# Reading a nanobody interface on an SprT-like domain, mutation by mutation

The target is an SprT-like domain-containing protein from the Microgenomates group, and the binder is a nanobody.

Target sequence: MRTNLYLSKRLDSIWENRFFDVPRKNKIDIRFGRAANYRFGSIRYCYNDRSVRITINGRFQDEKYPDDIIDHTISHELCHYAHGFPTPGPRLSRYPHRGGIIDKEMTKRGLGHLITFYKSWVKAYIKSI

Starting nanobody: QVQLQESGGGLVQAGGSLRLSCKASGIVSRIKVTTWYRQAPGKERELVALIYRGGITFTVDSVKGRFTISRDNVQNTVYLEMNNLKPEDTAVYYCNALRSVGEPDYWGQGTQVTVSS

In silico complex, binder last:
Amino acid sequence: MRTNLYLSKRLDSIWENRFFDVPRKNKIDIRFGRAANYRFGSIRYCYNDRSVRITINGRFQDEKYPDDIIDHTISHELCHYAHGFPTPGPRLSRYPHRGGIIDKEMTKRGLGHLITFYKSWVKAYIKSI
Amino acid sequence: QVQLQESGGGLVQAGGSLRLSCKASGIVSRIKVTTWYRQAPGKERELVALIYRGGITFTVDSVKGRFTISRDNVQNTVYLEMNNLKPEDTAVYYCNALRSVGEPDYWGQGTQVTVSS
């Protein structure tokens, strides 16, 4: 079962290698949240201590889910942080999510394989739930 | 530690075919994904096709049915077979090797593909 320490290590590694141009202006907290069918992650600003919390869908604590969905979700939220807008992370939708700006940003950062992974994986995931 | 050399580009008439090669050398055993990107003048670099170590492939919709990515594990070479080429396929094509999102990528120098009408 994946831990919050697992998430912290992956966040730091992705940030250092793919988001090195994005300064960490806030204290960053990452953790698993509740298990959900459709919301894979979120990012929010905590006004009381000026920290930022990244929450990953608690369903993905189970190691049967590939690391690539964790990496995709983290990278998606880091793109939002870089753009200055803590917004909900990638989520399942009946029509394509309007993440074209984020997809382009991830591709520029060498994360294009996560975009192709996500698009294919989501189809299988929908069938399995 | 990984070096990539692209080849096979050139000038071709619309409707023609080319086969690009990306030969990997050095410590190649940990490459997870090899990706072909392309960049036309004045445009952003875009993903064209990729192949995972396990053989699973993806090709973007704009070239699906025309481009095929494949790998020769003996030669450590990834190919992009391009058929029914169109002027809009004109670009510099780059090979990229990824071992992990937590490590730097490796890039080739690129190979020019020019499709005349």

Residues are numbered sequentially along each chain, so nanobody positions do not follow an antibody numbering scheme. All structures and outcomes here are computed rather than measured, and experiments could show something different.

## The site

The target's surface is mostly helical. One part holds Arg10, Ser13, Ile14, Asn17 and Arg18, with Asp71 also in the site. Another runs from Lys104 to Phe117, interrupted by a loop at Gly110. The site is rich in positive charge, but it also has greasy and small residues: Ile14, Leu111, Gly112, Thr116.

In the starting model, the nanobody's CDR3 lies along target residues Asn17 and Arg18, where binder Asp105 forms a salt bridge with Arg18. From CDR2, binder Leu50 and Phe58 pack on Thr116, and Leu50 also covers His113. In the framework, binder Glu44 pairs with target Lys108.

## CDR3 along the Arg18 helix

The first mutant carries Arg53Lys in CDR2 and Val101Ser in CDR3. It is predicted to bind better than the start, and both mutations carry forward. Residue 53 has no steady target contact before or after. Val101 packs on target Ile14, Asp71 and Leu111; Ser101 gives up Leu111 but gains hydrogen bonds to Asp71 and His113. A small polar side chain plausibly suits these polar neighbours, though the pair was not tested separately.

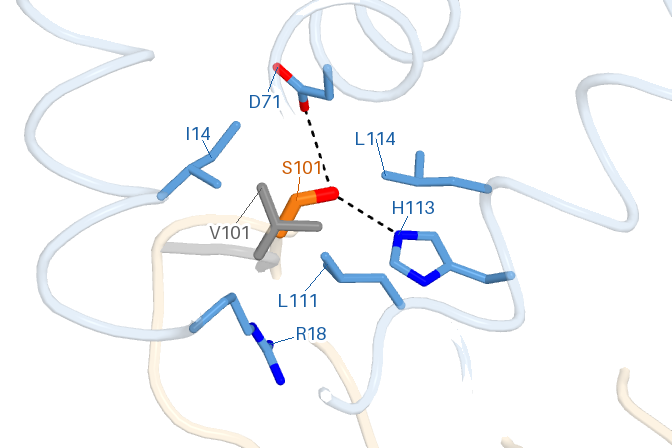
Close-up of Val101Ser near target Ile14, Asp71, Leu111 and His113, with the old side chain in gray, the new one in orange and the target's residues in blue. Only one of the repeated predictions is pictured each time, with dashes for its possible hydrogen bonds; the text follows the consensus of the predictions, so the two can differ.

Next come Gly54Ser in CDR2 and Asp105Pro in CDR3. This mutant is a far poorer predicted binder than the current lead, so neither mutation is kept. Gly54 makes no steady contact, whereas Asp105 holds target Arg18 through a salt bridge. Proline has no charge to offer that arginine, a likely part of the problem. The model finds no reliable placement for the mutant, so its new contacts cannot be read.

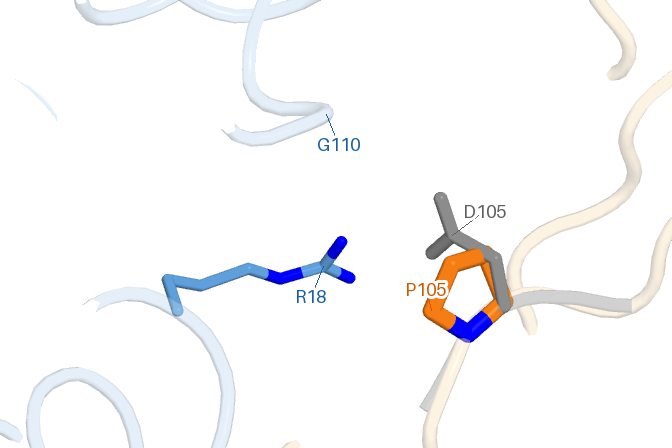
Close-up of Asp105Pro near target Arg18 and Gly110, with the variant laid onto the earlier design's pose.

Two neighbours in CDR3 change together in the next mutant: Ser100Asn and Gly102Thr. The modelled interface improves, and both become part of the lead. Asn100 keeps the backbone hydrogen bond to target Arg18 that Ser100 made. Thr102 keeps glycine's backbone hydrogen bond to Asn17 and now packs on Arg10, Ser13 and Ile14, probably because it has a side chain to place there. Elsewhere, binder Tyr37 gains packing on Thr107 and Gly110 and a hydrogen bond to the Gly110 backbone, while the Lys32 salt bridge to Asp68 disappears. The two mutations' shares remain unknown.

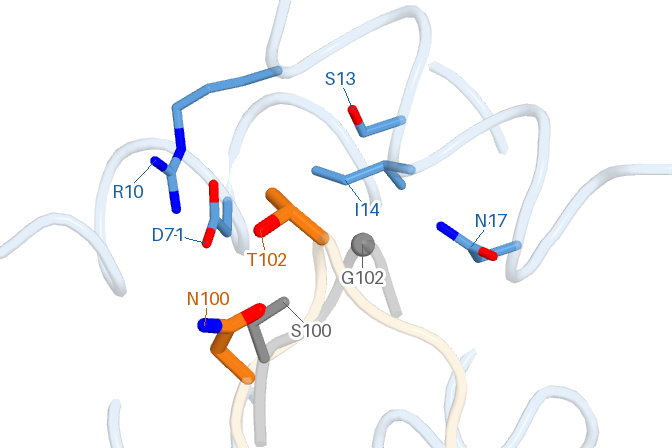
Close-up of Gly102Thr and Ser100Asn near target Arg10, Ser13, Ile14 and Asn17.

## CDR2 over His113 and Thr116

Tyr52Phe removes a single hydroxyl group from CDR2. The predicted effect is strongly negative, and the lead keeps Tyr52. In the lead, Tyr52 touches target His113 and Thr116 only lightly, while Phe52 packs on both, so the local contacts do not explain the result. Farther away, Tyr37 loses its contacts with Thr107 and Gly110, even as Lys32 regains its salt bridge to Asp68. A shift in how the nanobody sits may therefore matter more than the contact at position 52.

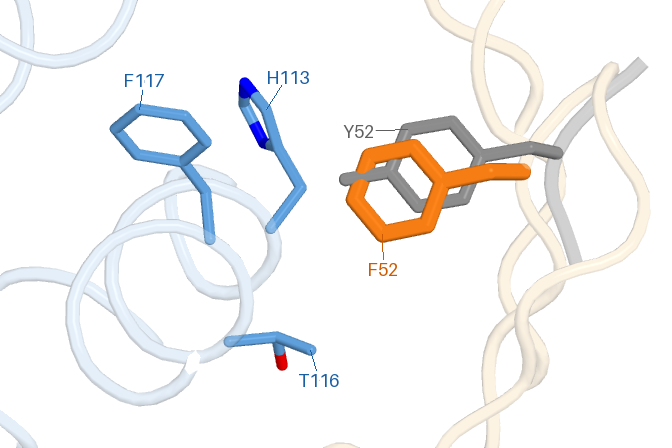
Close-up of Tyr52Phe near target His113, Thr116 and Phe117.

The following mutant pairs Val33Ala in CDR1 with Asp105Phe in CDR3. Measured against the current lead, it is predicted to bind much more weakly, and both mutations are dropped. Val33 makes only slight contact with target His113. Asp105 both packs on Arg18 and forms a salt bridge with it, and phenylalanine cannot supply the negative charge. That loss is a reasonable suspect, but the mutations were not separated and the mutant has no dependable modelled pose.

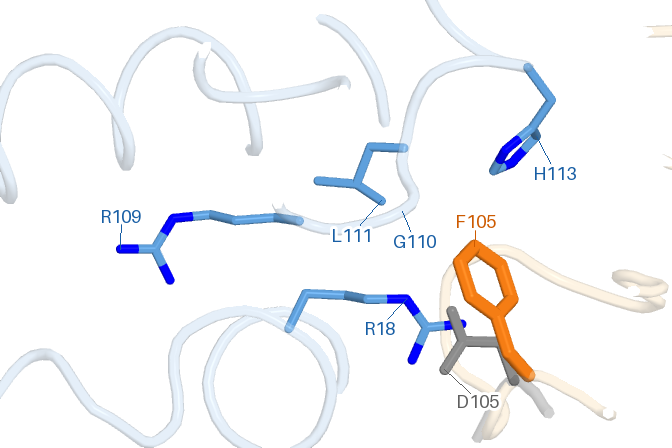
Close-up of Asp105Phe near target Arg18, Arg109, Gly110, Leu111 and His113.

Leu50Phe puts an aromatic ring where CDR2 meets the helix. The modelled interface deteriorates sharply, and Leu50 stays. Leucine packs on target His113 and Thr116; phenylalanine keeps both and adds Gly112. Yet Tyr37 again loses its contacts at Thr107 and Gly110. The larger ring may fit only at the expense of the surrounding arrangement.

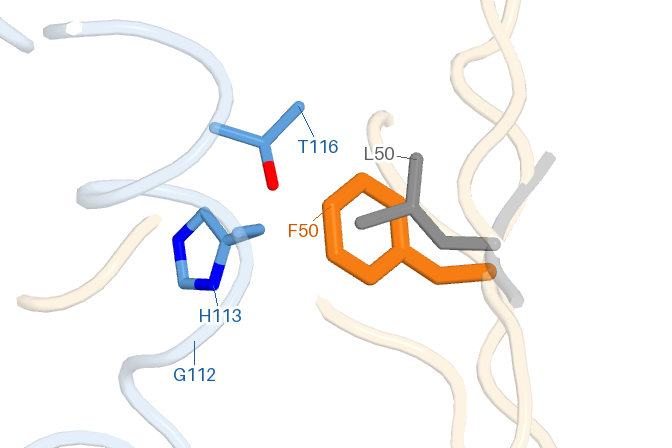
Close-up of Leu50Phe near target Gly112, His113 and Thr116.

Leu50Val is then combined with Leu98Pro in CDR3. This mutant is predicted to bind far worse, and the lead is unchanged. Both original leucines pack on target His113, and Leu50 reaches Thr116 too. Valine and proline are smaller than leucine, so they may cover this patch less well. No trustworthy pose emerges to check that idea, or to divide the blame.

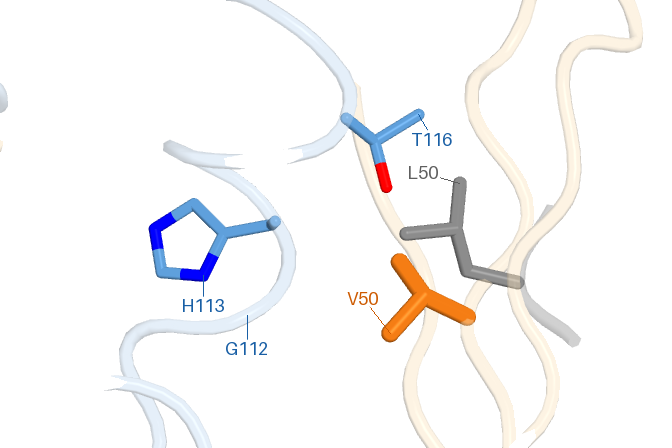
Close-up of Leu50Val near target Gly112, His113 and Thr116.

Another double mutant brings together Tyr52Asp and Ser101Val, the second returning position 101 to its starting residue. It is a much poorer predicted binder than the lead, which keeps Tyr52 and Ser101. Val101 regains packing on target Ile14 and Leu111 and a backbone hydrogen bond to Arg18, but loses serine's hydrogen bond to His113. Asp52 has no steady contact, and Tyr37 loses its hold on Thr107 and Gly110. Losing a polar partner for His113 may contribute, but the pairing hides how much.

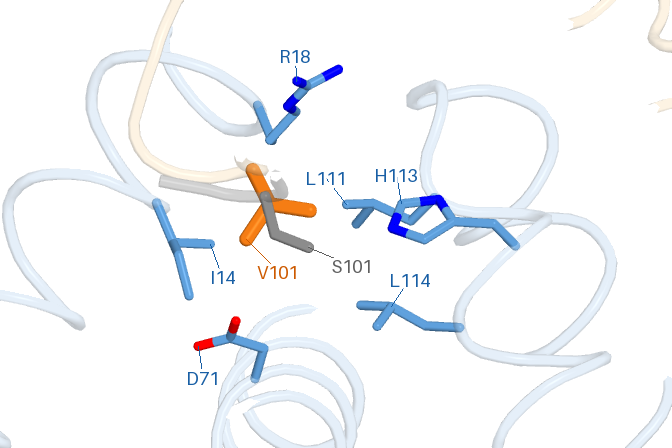
Close-up of Ser101Val near target Ile14, Asp71, Leu111 and His113.

Leu50Phe returns, this time alongside Tyr52Asp. The predicted effect is again heavily negative, and neither mutation is adopted. Phe50 packs on target Gly112 and His113 but no longer on Thr116, while Asp52 makes no steady contact. Aspartate lacks tyrosine's aromatic ring, so it has less surface to offer here. Since Leu50Phe is already much worse alone, this pair says little about Asp52 itself.

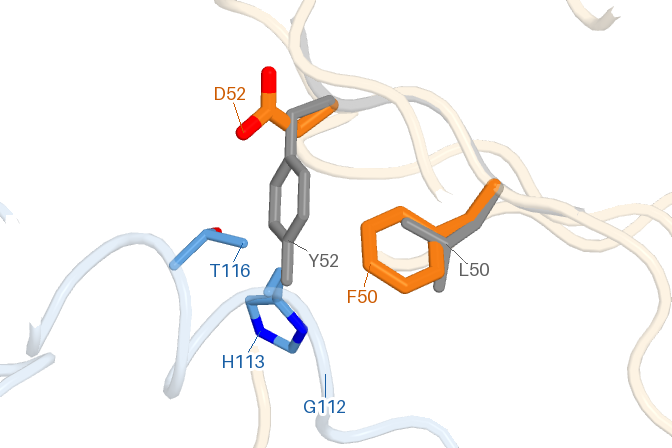
Close-up of Leu50Phe and Tyr52Asp near target Gly112, His113 and Thr116, with the old binder laid onto the new pose.

## Positions 100 and 50

Asn100Met changes CDR3 alone. The mutant is predicted to bind more tightly than the current lead, and Met100 is carried forward. The contacts do not show why: Asn100 makes a backbone hydrogen bond to target Arg18, whereas Met100 only brushes against that residue.

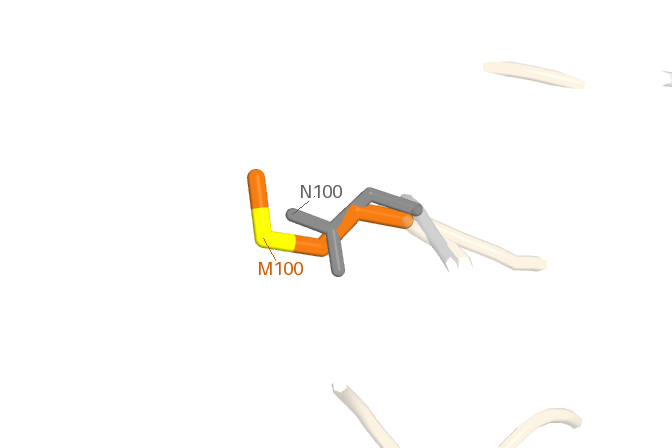
Close-up of Asn100Met, where no target residue is close enough to be drawn.

With Met100 in place, Leu50Ala trims the CDR2 side chain to a single methyl group. The result is a far weaker predicted binder, so Leu50 remains. Alanine still packs on target Thr116 but loses His113, probably because it is too small to cover both. Binder Val33 picks up packing on His113, and Leu47 on Gly112 and Ile115, without rescuing the prediction.

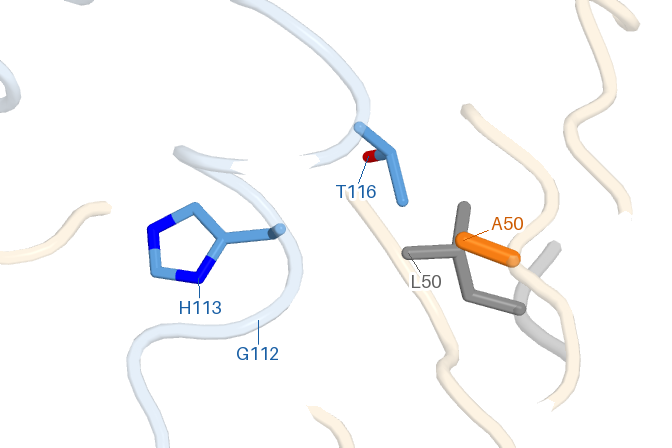
Close-up of Leu50Ala near target Gly112, His113 and Thr116.

Leu50Arg tests a long, charged side chain at the same position. It too is predicted to bind much worse than the lead, and it is not kept. Leucine's packing on target His113 and Thr116 is greasy contact that a charged group probably replaces poorly. The mutant's pose is too uncertain to show where the arginine goes.

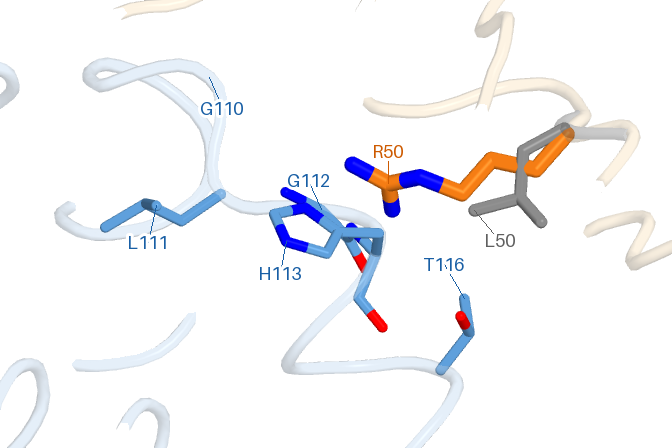
Close-up of Leu50Arg near target Gly110, Leu111, Gly112, His113 and Thr116, with the variant laid onto the earlier design's pose.

## The Pro104 and Asp105 corner

Pro104Ala is a lone mutation in CDR3, beside Asp105. The predicted effect is essentially neutral, and the lead keeps Pro104. Proline packs on target Asn17; alanine instead makes a backbone hydrogen bond to it, and Met100 gains one to Arg18. One kind of contact seems to stand in for the other.

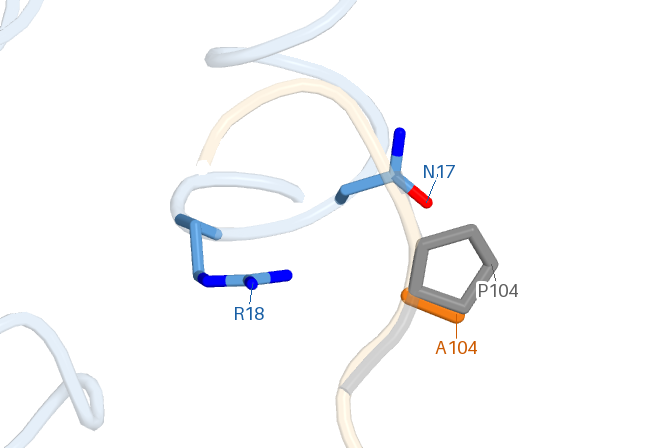
Close-up of Pro104Ala near target Asn17 and Arg18.

Leu50Phe now appears with Pro104Val. The modelled interface deteriorates severely, and both positions stay as they are. The lead's Leu50 packs on target His113 and Thr116, and its Pro104 on Asn17, but the mutant has no settled pose to compare. The bulk of Phe50 may well contribute, as that mutation also fares far worse alone; the effect of Val104 stays hidden.

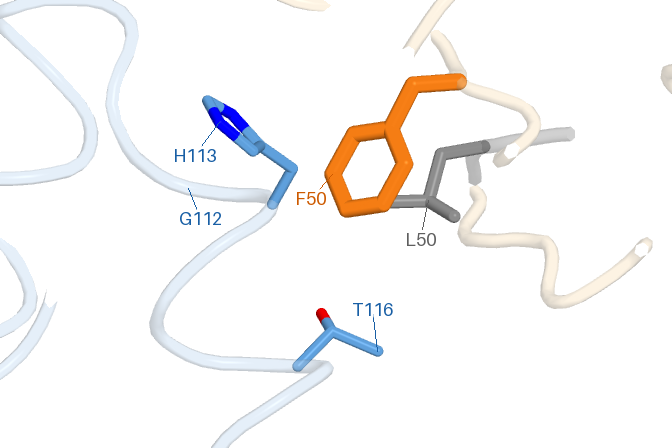
Close-up of Leu50Phe near target Gly112, His113 and Thr116.

Pro104Asn and Asp105Gln alter two adjacent residues. Together they give a far poorer predicted binder, and neither enters the lead. Asp105 packs on target Arg18 and forms a salt bridge with it; glutamine is polar but neutral, so it cannot replace that charge pairing. This is a likely factor rather than a proven one, because Pro104 changes as well and the pose is unreliable.

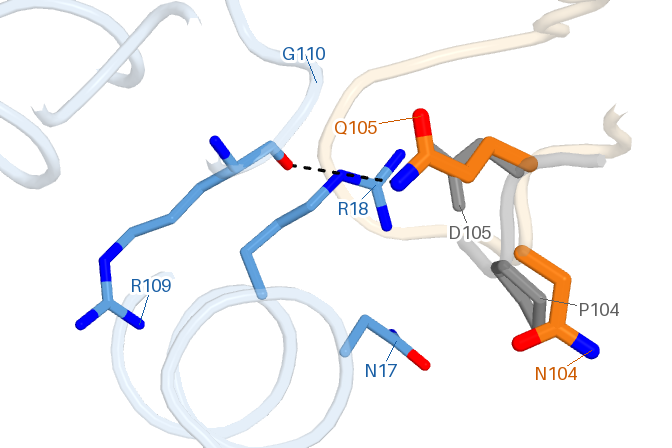
Close-up of Asp105Gln and Pro104Asn near target Asn17, Arg18, Arg109 and Gly110.

Tyr52Phe comes back together with Pro104Glu. The mutant is predicted to bind much more weakly, leaving the lead intact. Tyr52 lightly touches target His113, Thr116 and Phe117, and Pro104 packs on Asn17. The uncertain pose gives no explanation, and because Tyr52Phe is also much worse alone, Glu104 cannot be judged separately.

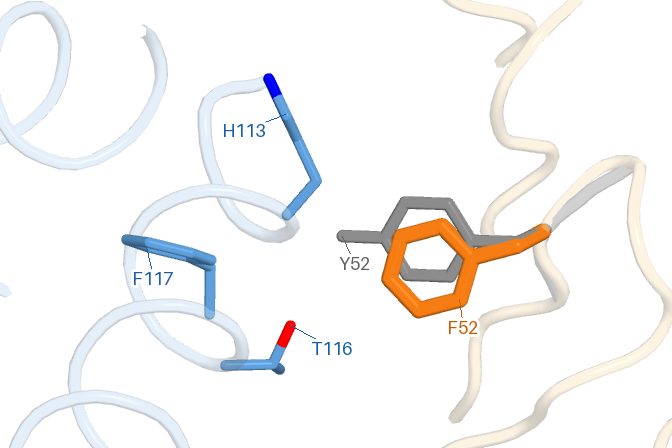
Close-up of Tyr52Phe near target His113, Thr116 and Phe117, with the variant laid onto the earlier design's pose.

## The assembled interface

The best design overall is the lead that carries Arg53Lys, Ser100Met, Val101Ser and Gly102Thr. It is predicted to bind far better than the starting nanobody, and its modelled interface is confident.

Final nanobody: QVQLQESGGGLVQAGGSLRLSCKASGIVSRIKVTTWYRQAPGKERELVALIYKGGITFTVDSVKGRFTISRDNVQNTVYLEMNNLKPEDTAVYYCNALRMSTEPDYWGQGTQVTVSS

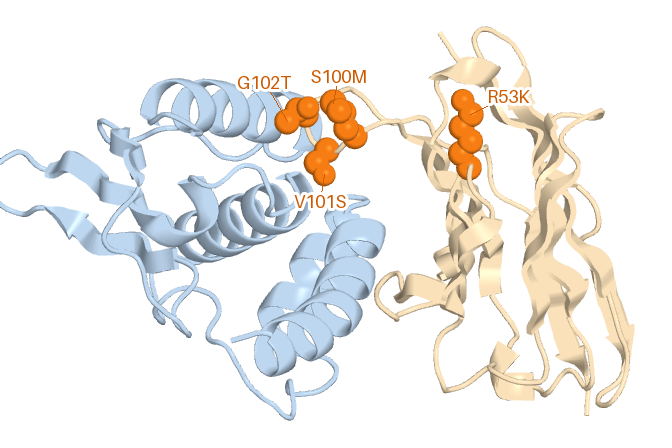
The whole final complex, with the target in pale blue, the binder in pale orange and the side chains that differ from the start as orange spheres.

## What this target wants from a binder

At target His113 and Thr116, the predictions favor leucine at binder position 50. Phenylalanine, alanine and arginine each fare far worse alone, so avoid extra bulk, too little side chain or charge. Valine was tried only alongside Leu98Pro. Keep Tyr52 as well: losing only its hydroxyl is strongly unfavorable in the model, for reasons the contacts leave open.

At target Arg18, the predictions favor a negative charge from Asp105. Proline, phenylalanine and glutamine all accompany large predicted losses, though always with a second mutation. Nearby, Thr102 offers a small side chain to Arg10, Ser13 and Ile14, and Ser101 offers a polar one to His113. Both look favorable, but neither was isolated. Met100 is favored over asparagine on its own, without a clear contact to explain it.

Pro104 tolerates alanine in the model; larger or charged replacements remain unresolved because they were tested only in pairs. Finally, binder Tyr37 packs on target Thr107, Gly110 and Gly112 in the final model. Several mutants that lose its contacts are predicted to bind much worse, so a new side chain should be judged by the whole interface, and not just by the contacts it gains.